The target is a HIT domain-containing protein from Nitrosomonadales.

Target sequence: MENCDLCKPSLYPIVWENKSFRVTLINDHQFPGYCRVESIGHIKEMTDMVLVQQNDCMSIVFKVESILRSFLQPEKINLSSLGNITPHVHWHIIPRYKNDSHYPLSIWSEKKREGKRELSTDEENELIRLLRYALNQ

Starting minibinder sequence: NEELRAFLAAVREQFRAPTGYDPKLAEAAEQVTGVLKELAEHGPDPSIRNDAEVELIRVGVFQEENAERKAAAQ

Structure prediction before any mutation:
């Protein structure tokens, strides 16, 4: 708990949350639109949750993916859970482009080039509004 | 499917962040909602279906914000 980064106050904007999950906007300069879905509680594995919570988590992940696909038109969305460093349920939702800094490798591999895309403040605000509206439905 | 993508792009542009209460745009939002729902459910390919769902979300954001602007203007 004390050494879990996801149990501490978020370093990234919280776009949306409910009692069980939150969505943060990482929006790394190299990966515009990069979001995480994080469990509020310190839960190690997806299967530590009851089935309803597992399904709710994935529903949130898929809503975020759907919006990012249309809004950013990426080559691919990468969905990754991992968790070796931070064993607290979270999903990375990462828009990928052929010219991003690591394509076709994972973002945790060697950087291959300088990424060239950033979101303007207006684009970021629009994305946040879409995400909040969809997730509150 | 190029025509359907052009339609979806036009919806996106038409409902991008309006600055005040707009009753003509509110009427347009109602008119496109039926078409967007049809495309989201029955569109010819998965990316068109996904885009239509997202444009429904955008129109929903507009409708909610436009109603708030109408209340503030009165």
């Amino acid at each position: 708990m004390e050494n879990c980064d996801l149990c501490k106050p978020s370093l990234y904007p919280i776009v949306w949350e409910n009692k069980s999950f939150r969505v943060t906007l990482i929006n790394d300069h190299q990966f515009p639109g990069y979001c995480r879905v994080e469990s509020i509680g310190h839960i190690k594995e997806m299967t530590d949750m009851v089935l309803v919570q597992q399904n709710d988590c994935m529903s949130i992940v898929f809503k975020v993916e759907s919006i990012l696909r249309s809004f950013l038109q990426p080559e691919k969305i990468n969905l990754s859970s991992l968790g070796n460093i931070t064993p607290h349920v979270h999903w990375h939702i990462i828009p990928r482009y052929k010219n991003d800094s690591h394509y076709p490798l994972s973002i945790w591999s060697e950087k291959k080039r300088e990424g060239k895309r950033e979101l303007s403040t207006d684009e970021e605000n629009e994305l946040i509004r879409l995400l909040r509206y969809a997730l509150n439905q | 499917n190029e025509e359907l993508r052009a339609f979806l792009a036009a919806v996106r542009e038409q409902f991008r962040a309006p600055t005040g209460y707009d009753p003509k745009l509110a009427e347009a939002a109602e008119q496109v909602t039926g078409v967007l729902k049809e495309l989201a459910e029955h569109g010819p390919d998965p990316s068109i279906r996904n885009d239509a769902e997202v444009e429904l979300i955008r129109v929903g954001v507009f409708q909610e914000e436009n109603a708030e602007r109408k209340a503030a203007a009165q």

All structures and outcomes here were computed, by modelling each complex and scoring its interface, and none was confirmed by experiment.

Round 1 made three changes to the starting binder: F7Q and V11I in helix 1, and E53Y in helix 3. None of the old residues had a steady contact with the target. The modelled interface improved, and this variant became the running best. Tyr53 now lay against the target's Ser66, while Gln7 and Ile11 found no partner and the binder's Ile57 lost contact with target Ile67. The aromatic ring may have helped by covering more surface, though its share cannot be separated from the other changes.

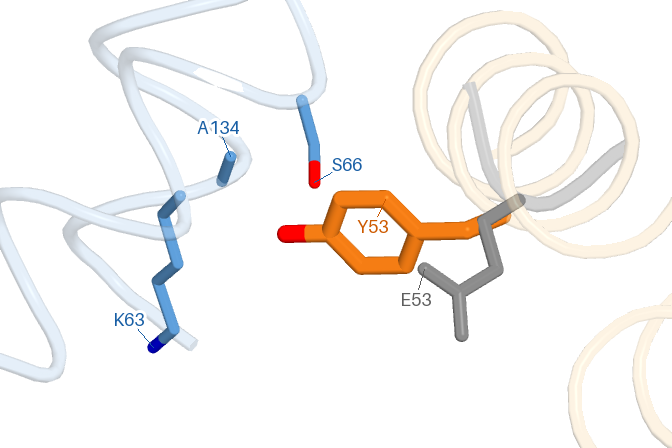
E53Y beside target Lys63, Ser66 and Ala134, with the old side chain in gray, the new one in orange and target residues in blue. These views use one predicted model apiece and draw its polar contacts as dashes; a bond that most other predictions lack is treated as absent in the text.

Round 2 introduced I57A, G60A and V61P in helix 3. Ile57 had rested against the target's Leu130, Tyr133 and Ala134, Gly60 had grazed Tyr133, and Val61 had met Arg129, Leu130 and Tyr133. The result was a large predicted loss, and the binder could no longer be placed with confidence. Alanine offers much less hydrophobic surface than isoleucine, and proline interrupts a helix's backbone hydrogen bonds, so either could have undermined this patch.

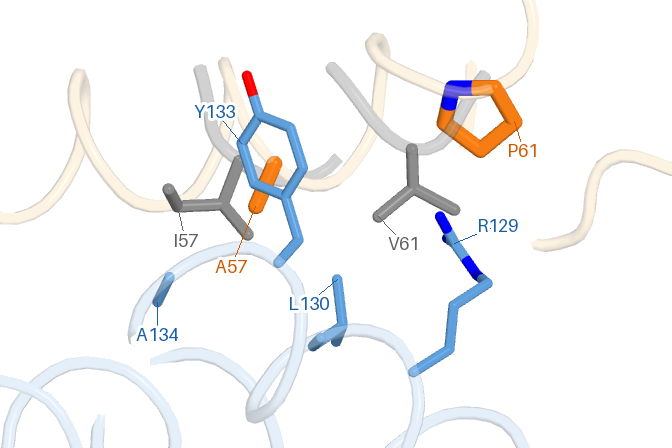
I57A and V61P with target Arg129, Leu130, Tyr133 and Ala134.

In round 3, helix 3 received D51Q, R58N and E64W. Asp51 had lightly touched the target's Ser70 and Gln73, Arg58 had formed a salt bridge with Glu126 while leaning on Leu130, and Glu64 had lain against Tyr133. By the score, the variant was far inferior to the running best. Its position was too uncertain to assign contacts. One plausible cause is that short, neutral asparagine cannot reproduce arginine's reach or charge pairing.

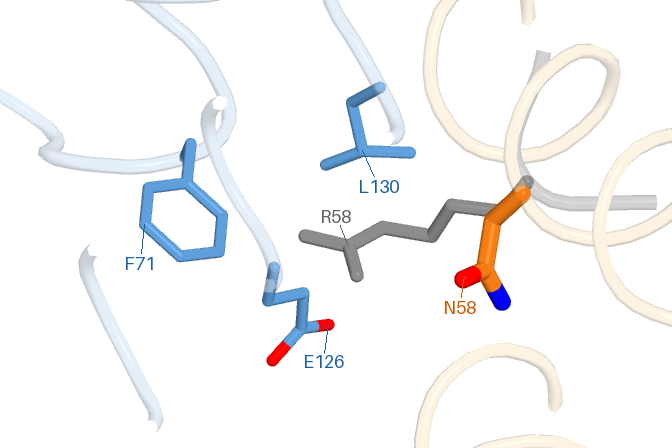
R58N with target Phe71, Glu126 and Leu130.

Round 4 tested P18A alone, at a binder loop position with no lasting target contact. The change was expected to hurt and was not kept. Ala18 made no steady contact either, so the contacts do not explain the result. Proline restricts the backbone, and replacing it may have loosened the loop in this version of the binder.

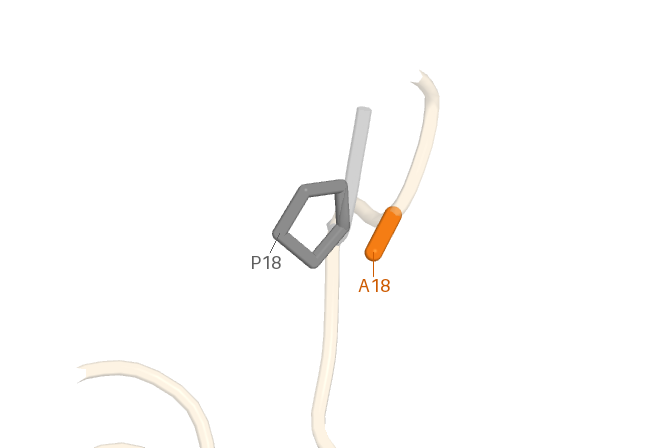
P18A, with no target residue close enough to be drawn.

Round 5 combined I11V in helix 1, A40K in helix 2 and Y53E in helix 3, returning two positions to their starting residues. Of the three, only Tyr53 had engaged the target, at Ser66. The modelled interface deteriorated. Glu53 only brushed Ser66, Val11 and Lys40 had no steady partners, and binder Ile57 regained target Ile67. Read alongside round 1, this suggests that tyrosine suited position 53 better than glutamate, although position 11 changed with it both times.

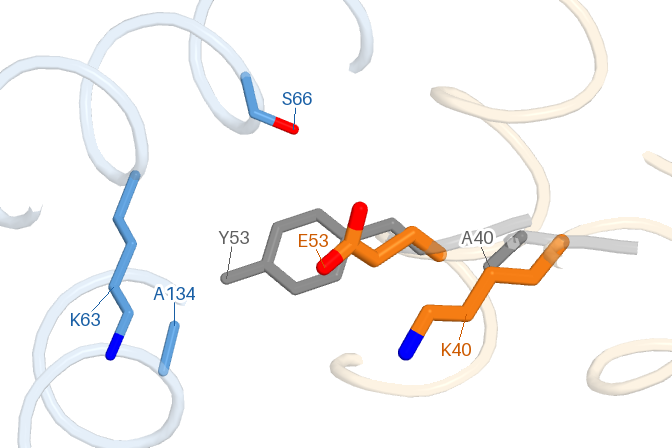
Y53E and A40K, shown with target Lys63, Ser66 and Ala134.

Round 6 brought R12Y in helix 1 together with V54I and E64M in helix 3. Arg12 had just reached the target's Ser70, Val54 had sat against Ile67 and Ser70, and Glu64 against Tyr133. The set was predicted to destabilize the complex greatly. Ile54 kept valine's partners, but Tyr12 had none and Met64 scarcely reached Tyr133. Elsewhere, binder Asn50 lost its close fit against target Ser66 and its hydrogen bond to that residue's backbone, while binder Ile57 picked up Ile67. Extra bulk at position 54 may have shifted the helix, though the other changes could also be responsible.

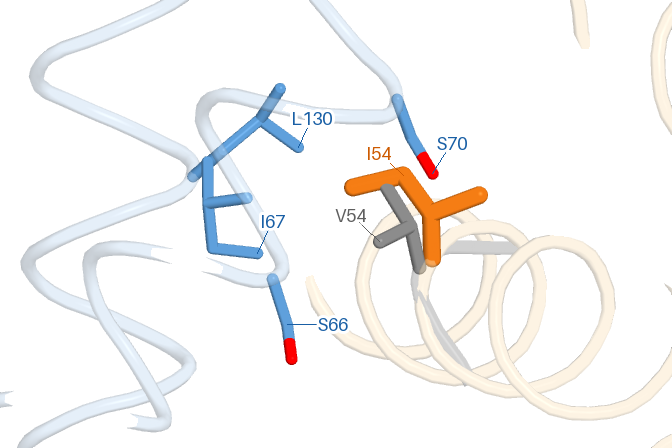
V54I among target Ser66, Ile67, Ser70 and Leu130.

The changes in round 7 were Y53R, V61F and E64D, all in helix 3. Tyr53 had covered the target's Ser66, Val61 had fitted against Arg129, Leu130 and Tyr133, and Glu64 had also met Tyr133. A large predicted loss followed, with no reliable placement of the binder. Phenylalanine may have been too big for valine's space, and aspartate too short to lie along the target's tyrosine ring.

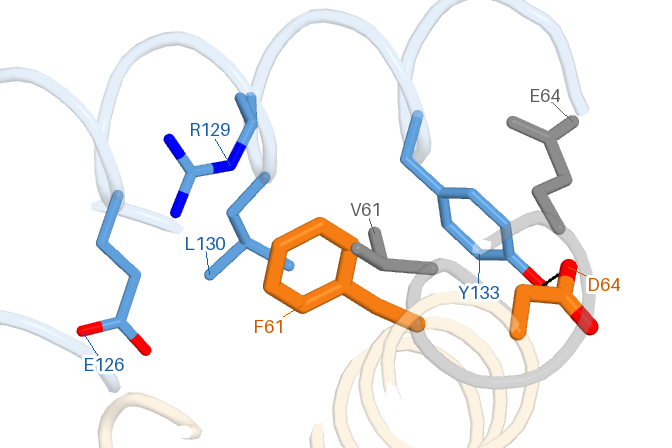
V61F and E64D with target Glu126, Arg129, Leu130 and Tyr133.

Round 8 tried I57R, G60L and R69K in the same helix. Ile57 had contacted the target's Leu130, Tyr133 and Ala134, Gly60 had skimmed Tyr133, and the binder's Arg69 had no steady partner. These changes were expected to hurt badly. The prediction settled on no trustworthy arrangement. Burying arginine's charge against a hydrophobic patch is usually costly, and leucine may have crowded a spot where glycine let the helix approach closely.

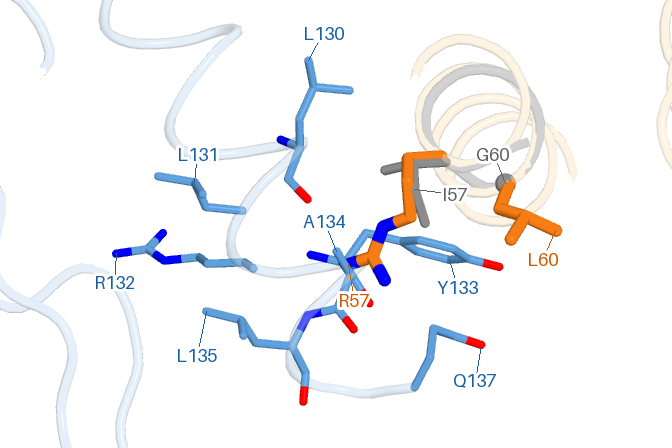
I57R and G60L laid onto the earlier design's pose, with target Leu130, Leu131, Arg132, Tyr133, Ala134, Leu135 and Gln137.

Round 9 applied R12L in helix 1 with Y53Q and G60Y in helix 3. Tyr53 had rested on the target's Ser66, while Arg12 and Gly60 had made glancing contact with Ser70 and Tyr133, respectively. The variant scored far below the running best, and its docking was again uncertain. Losing the ring at position 53 could have mattered, as could adding one at position 60. Every replacement of Gly60 so far had accompanied a large loss, but none had been made alone.

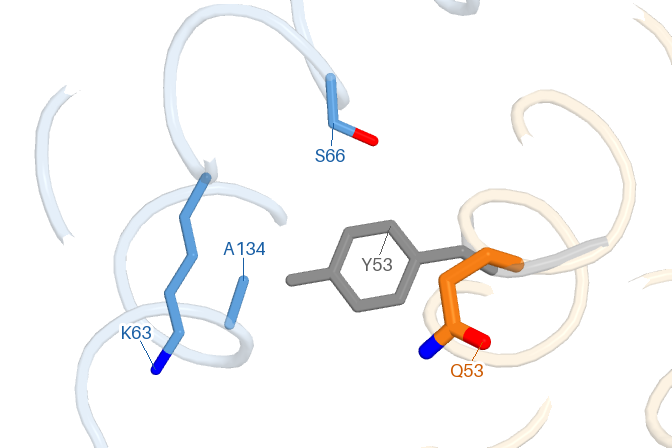
Y53Q near target Lys63, Ser66 and Ala134.

Round 10 joined P18A in the loop to S47E and E55T in helix 3. None of the three old residues had touched the target consistently. This was a predicted gain, and all three changes were carried into the new running best. Glu47 came just within reach of the target's Arg69, while Ala18 and Thr55 had no steady partners. In addition, binder Arg16 settled against target Glu126, and binder Asn50 gained a hydrogen bond to target Ser70. Charge attraction at position 47 or a small adjustment of the fit may explain the gain. P18A had been unfavorable alone, so a change can be carried forward without being useful in itself.

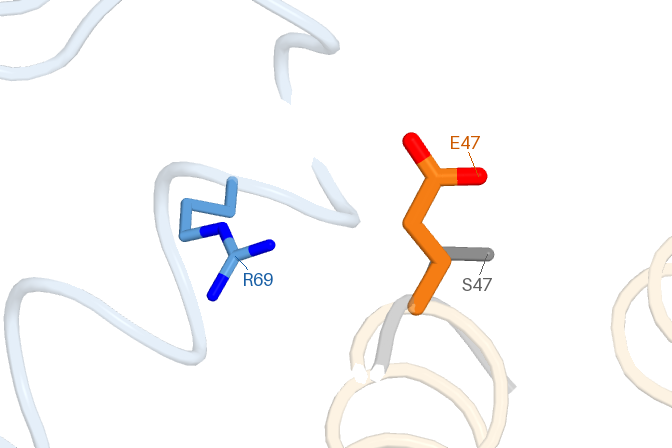
S47E with target Arg69.

Round 11 made the single change E65D in helix 3, where Glu65 had formed a salt bridge with the target's Arg129. The variant was inferior by the score. Asp65 still made the bridge, so no lost pairing accounts for this. Aspartate is one methylene shorter and perhaps reached the arginine with poorer geometry.

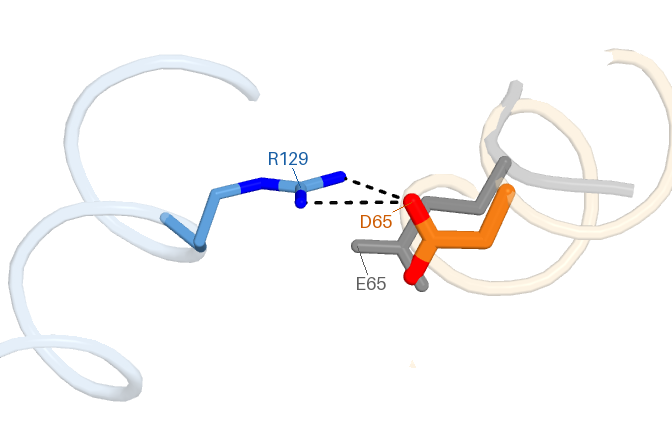
E65D with target Arg129.

Round 12 placed E47A, V54K and E64Q in helix 3. Glu47 had grazed the target's Arg69, Val54 had nestled against Ile67 and Ser70, and Glu64 had lain along Tyr133. The modelled interface deteriorated sharply, leaving no dependable picture of the contacts. Lysine is a likely contributor, since it put a long, charged side chain where a compact, nonpolar one had met the target's isoleucine.

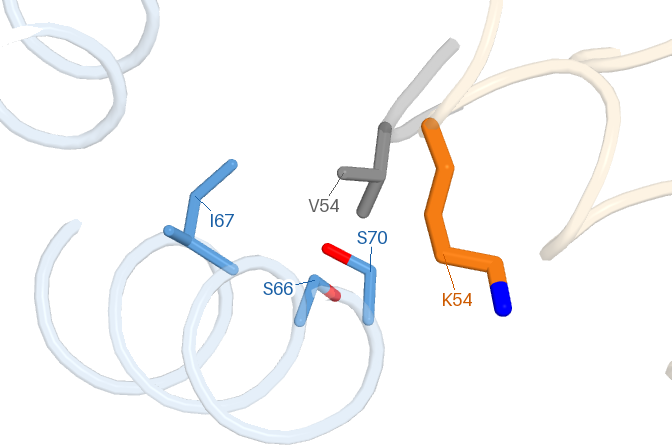
V54K with target Ser66, Ile67 and Ser70.

In round 13, R16E in helix 1 accompanied D51G and E64Y in helix 3. Arg16 had leaned on the target's Glu126, Asp51 had hydrogen-bonded to Ser70, and Glu64 had contacted Tyr133. The combination was predicted to be strongly destabilizing. None of the new residues held a steady contact. Binder Asn50 also lost its hydrogen bond to the backbone of target Ser66 and its fit against Ser66 and Arg69, although binder Ile57 regained Ile67. Glu16 may have been repelled by Glu126, while glycine removed a hydrogen-bonding side chain and may have weakened the helix.

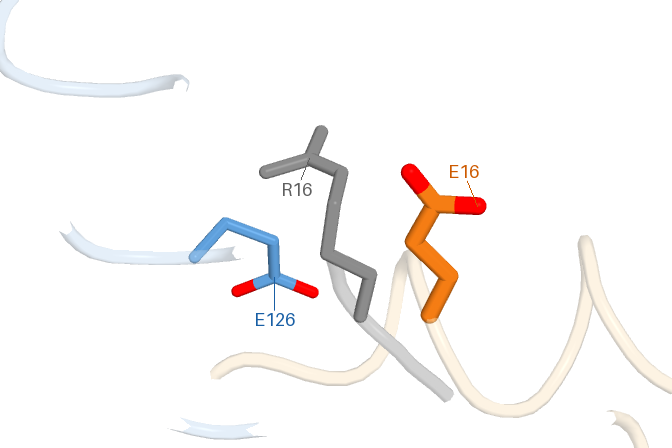
R16E with target Glu126.

Round 14 altered three charged residues of helix 3 through E47D, R58E and E65Q. Glu47 had lightly touched the target's Arg69, Arg58 had paired with Glu126 and contacted Leu130, and Glu65 had paired with Arg129. The predicted loss was large. Asp47 formed a salt bridge with target Arg69, but Glu58, still against Leu130, put negative charge beside Glu126, and Gln65 hardly reached Arg129. One new bridge apparently could not offset two lost bridges and a likely repulsion.

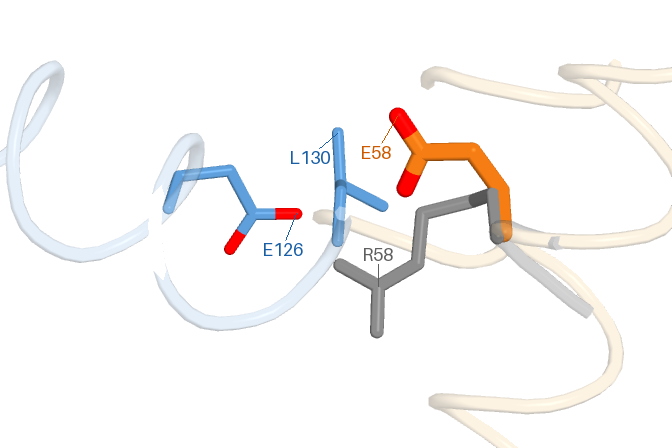
R58E with target Glu126 and Leu130.

Round 15 tested N50A by itself in helix 3. Asn50 had hydrogen-bonded to the target's Ser66 backbone and to the Ser66 and Ser70 side chains, while fitting against Ser66 and Arg69. The change was expected to hurt severely. Ala50 kept only a faint contact with Ser70. Along the binder helix, Val54 lost target Ile67 and Arg58 lost Leu130, while Tyr53 and Ile57 both came against Ile67. With only one change involved, the loss can be assigned to this position, where asparagine's amide probably held the helix in register.

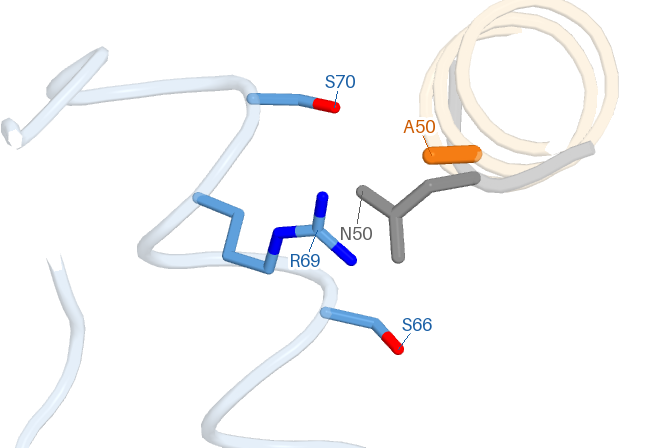
N50A with target Ser66, Arg69 and Ser70.

Round 16 made A9L in helix 1, where Ala9 had no steady target contact. The change was predicted to stabilize the complex, and the variant became the running best. Leu9 had no steady contact either, but the binder's Arg5 and Arg12 gained hydrogen bonds to target Gln73 and Ser70, respectively. Meanwhile, binder Asn50 lost its bond to Ser70, and binder Arg58 its contact with Leu130. The effect was probably indirect, with the larger side chain perhaps adjusting how helix 1 sat.

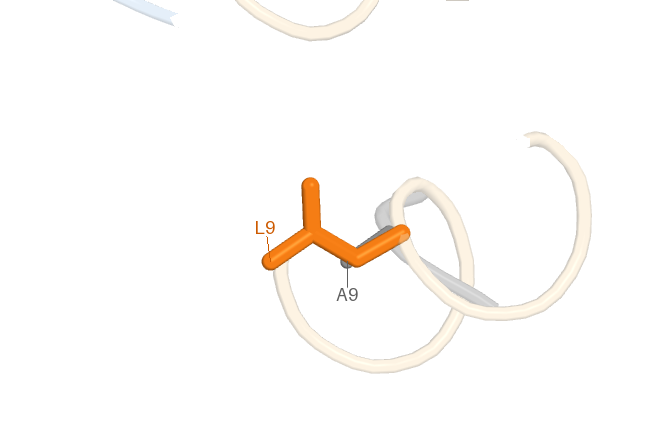
A9L, with no target residue near enough to be shown.

That variant was the best overall and was far superior to the start by the score, with a confidently predicted interface. It carried F7Q, A9L, V11I, P18A, S47E, E53Y and E55T.

Final sequence: NEELRAQLLAIREQFRAATGYDPKLAEAAEQVTGVLKELAEHGPDPEIRNDAYVTLIRVGVFQEENAERKAAAQ

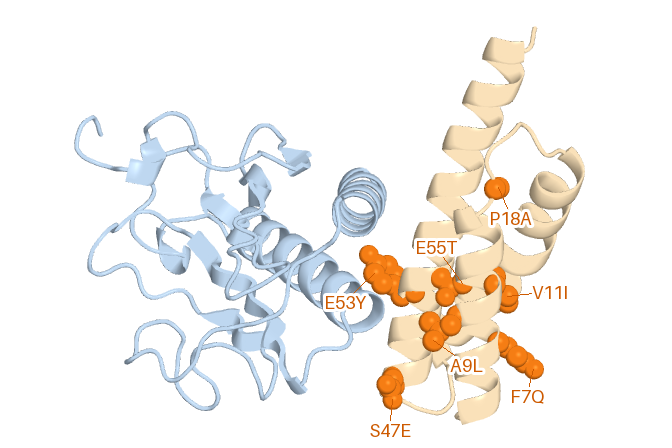
The whole final complex, with the target in pale blue, the binder in pale orange and side chains that differ from the start as orange spheres.

Against this target, the predictions favor a binder whose helix 3 carries most of the interface. The clearest preferences, each tested alone, are asparagine at binder position 50, hydrogen-bonding to target Ser66, and glutamate over aspartate at 65, pairing with target Arg129. Evidence from combined changes favors aliphatic side chains between them: Val54 against the target's Ile67 and Ser70, and Ile57 and Val61 against its Leu130 and Tyr133. It also supports Asp51 for target Ser70, Tyr53 over target Ser66, positively charged Arg58 opposite target Glu126, and Gly60 and Glu64 beside target Tyr133.

On helix 1, the models favor leucine over alanine at position 9, with Arg5, Arg12 and Arg16 reaching the target's Gln73, Ser70 and Glu126. They disfavor trimming Asn50 or shortening Glu65. Less certainly, because these changes came in groups, they disfavor positive charge at binder positions 54 and 57, proline or an aromatic ring at 61, bulk at 60, and acidic side chains facing the target's Glu126.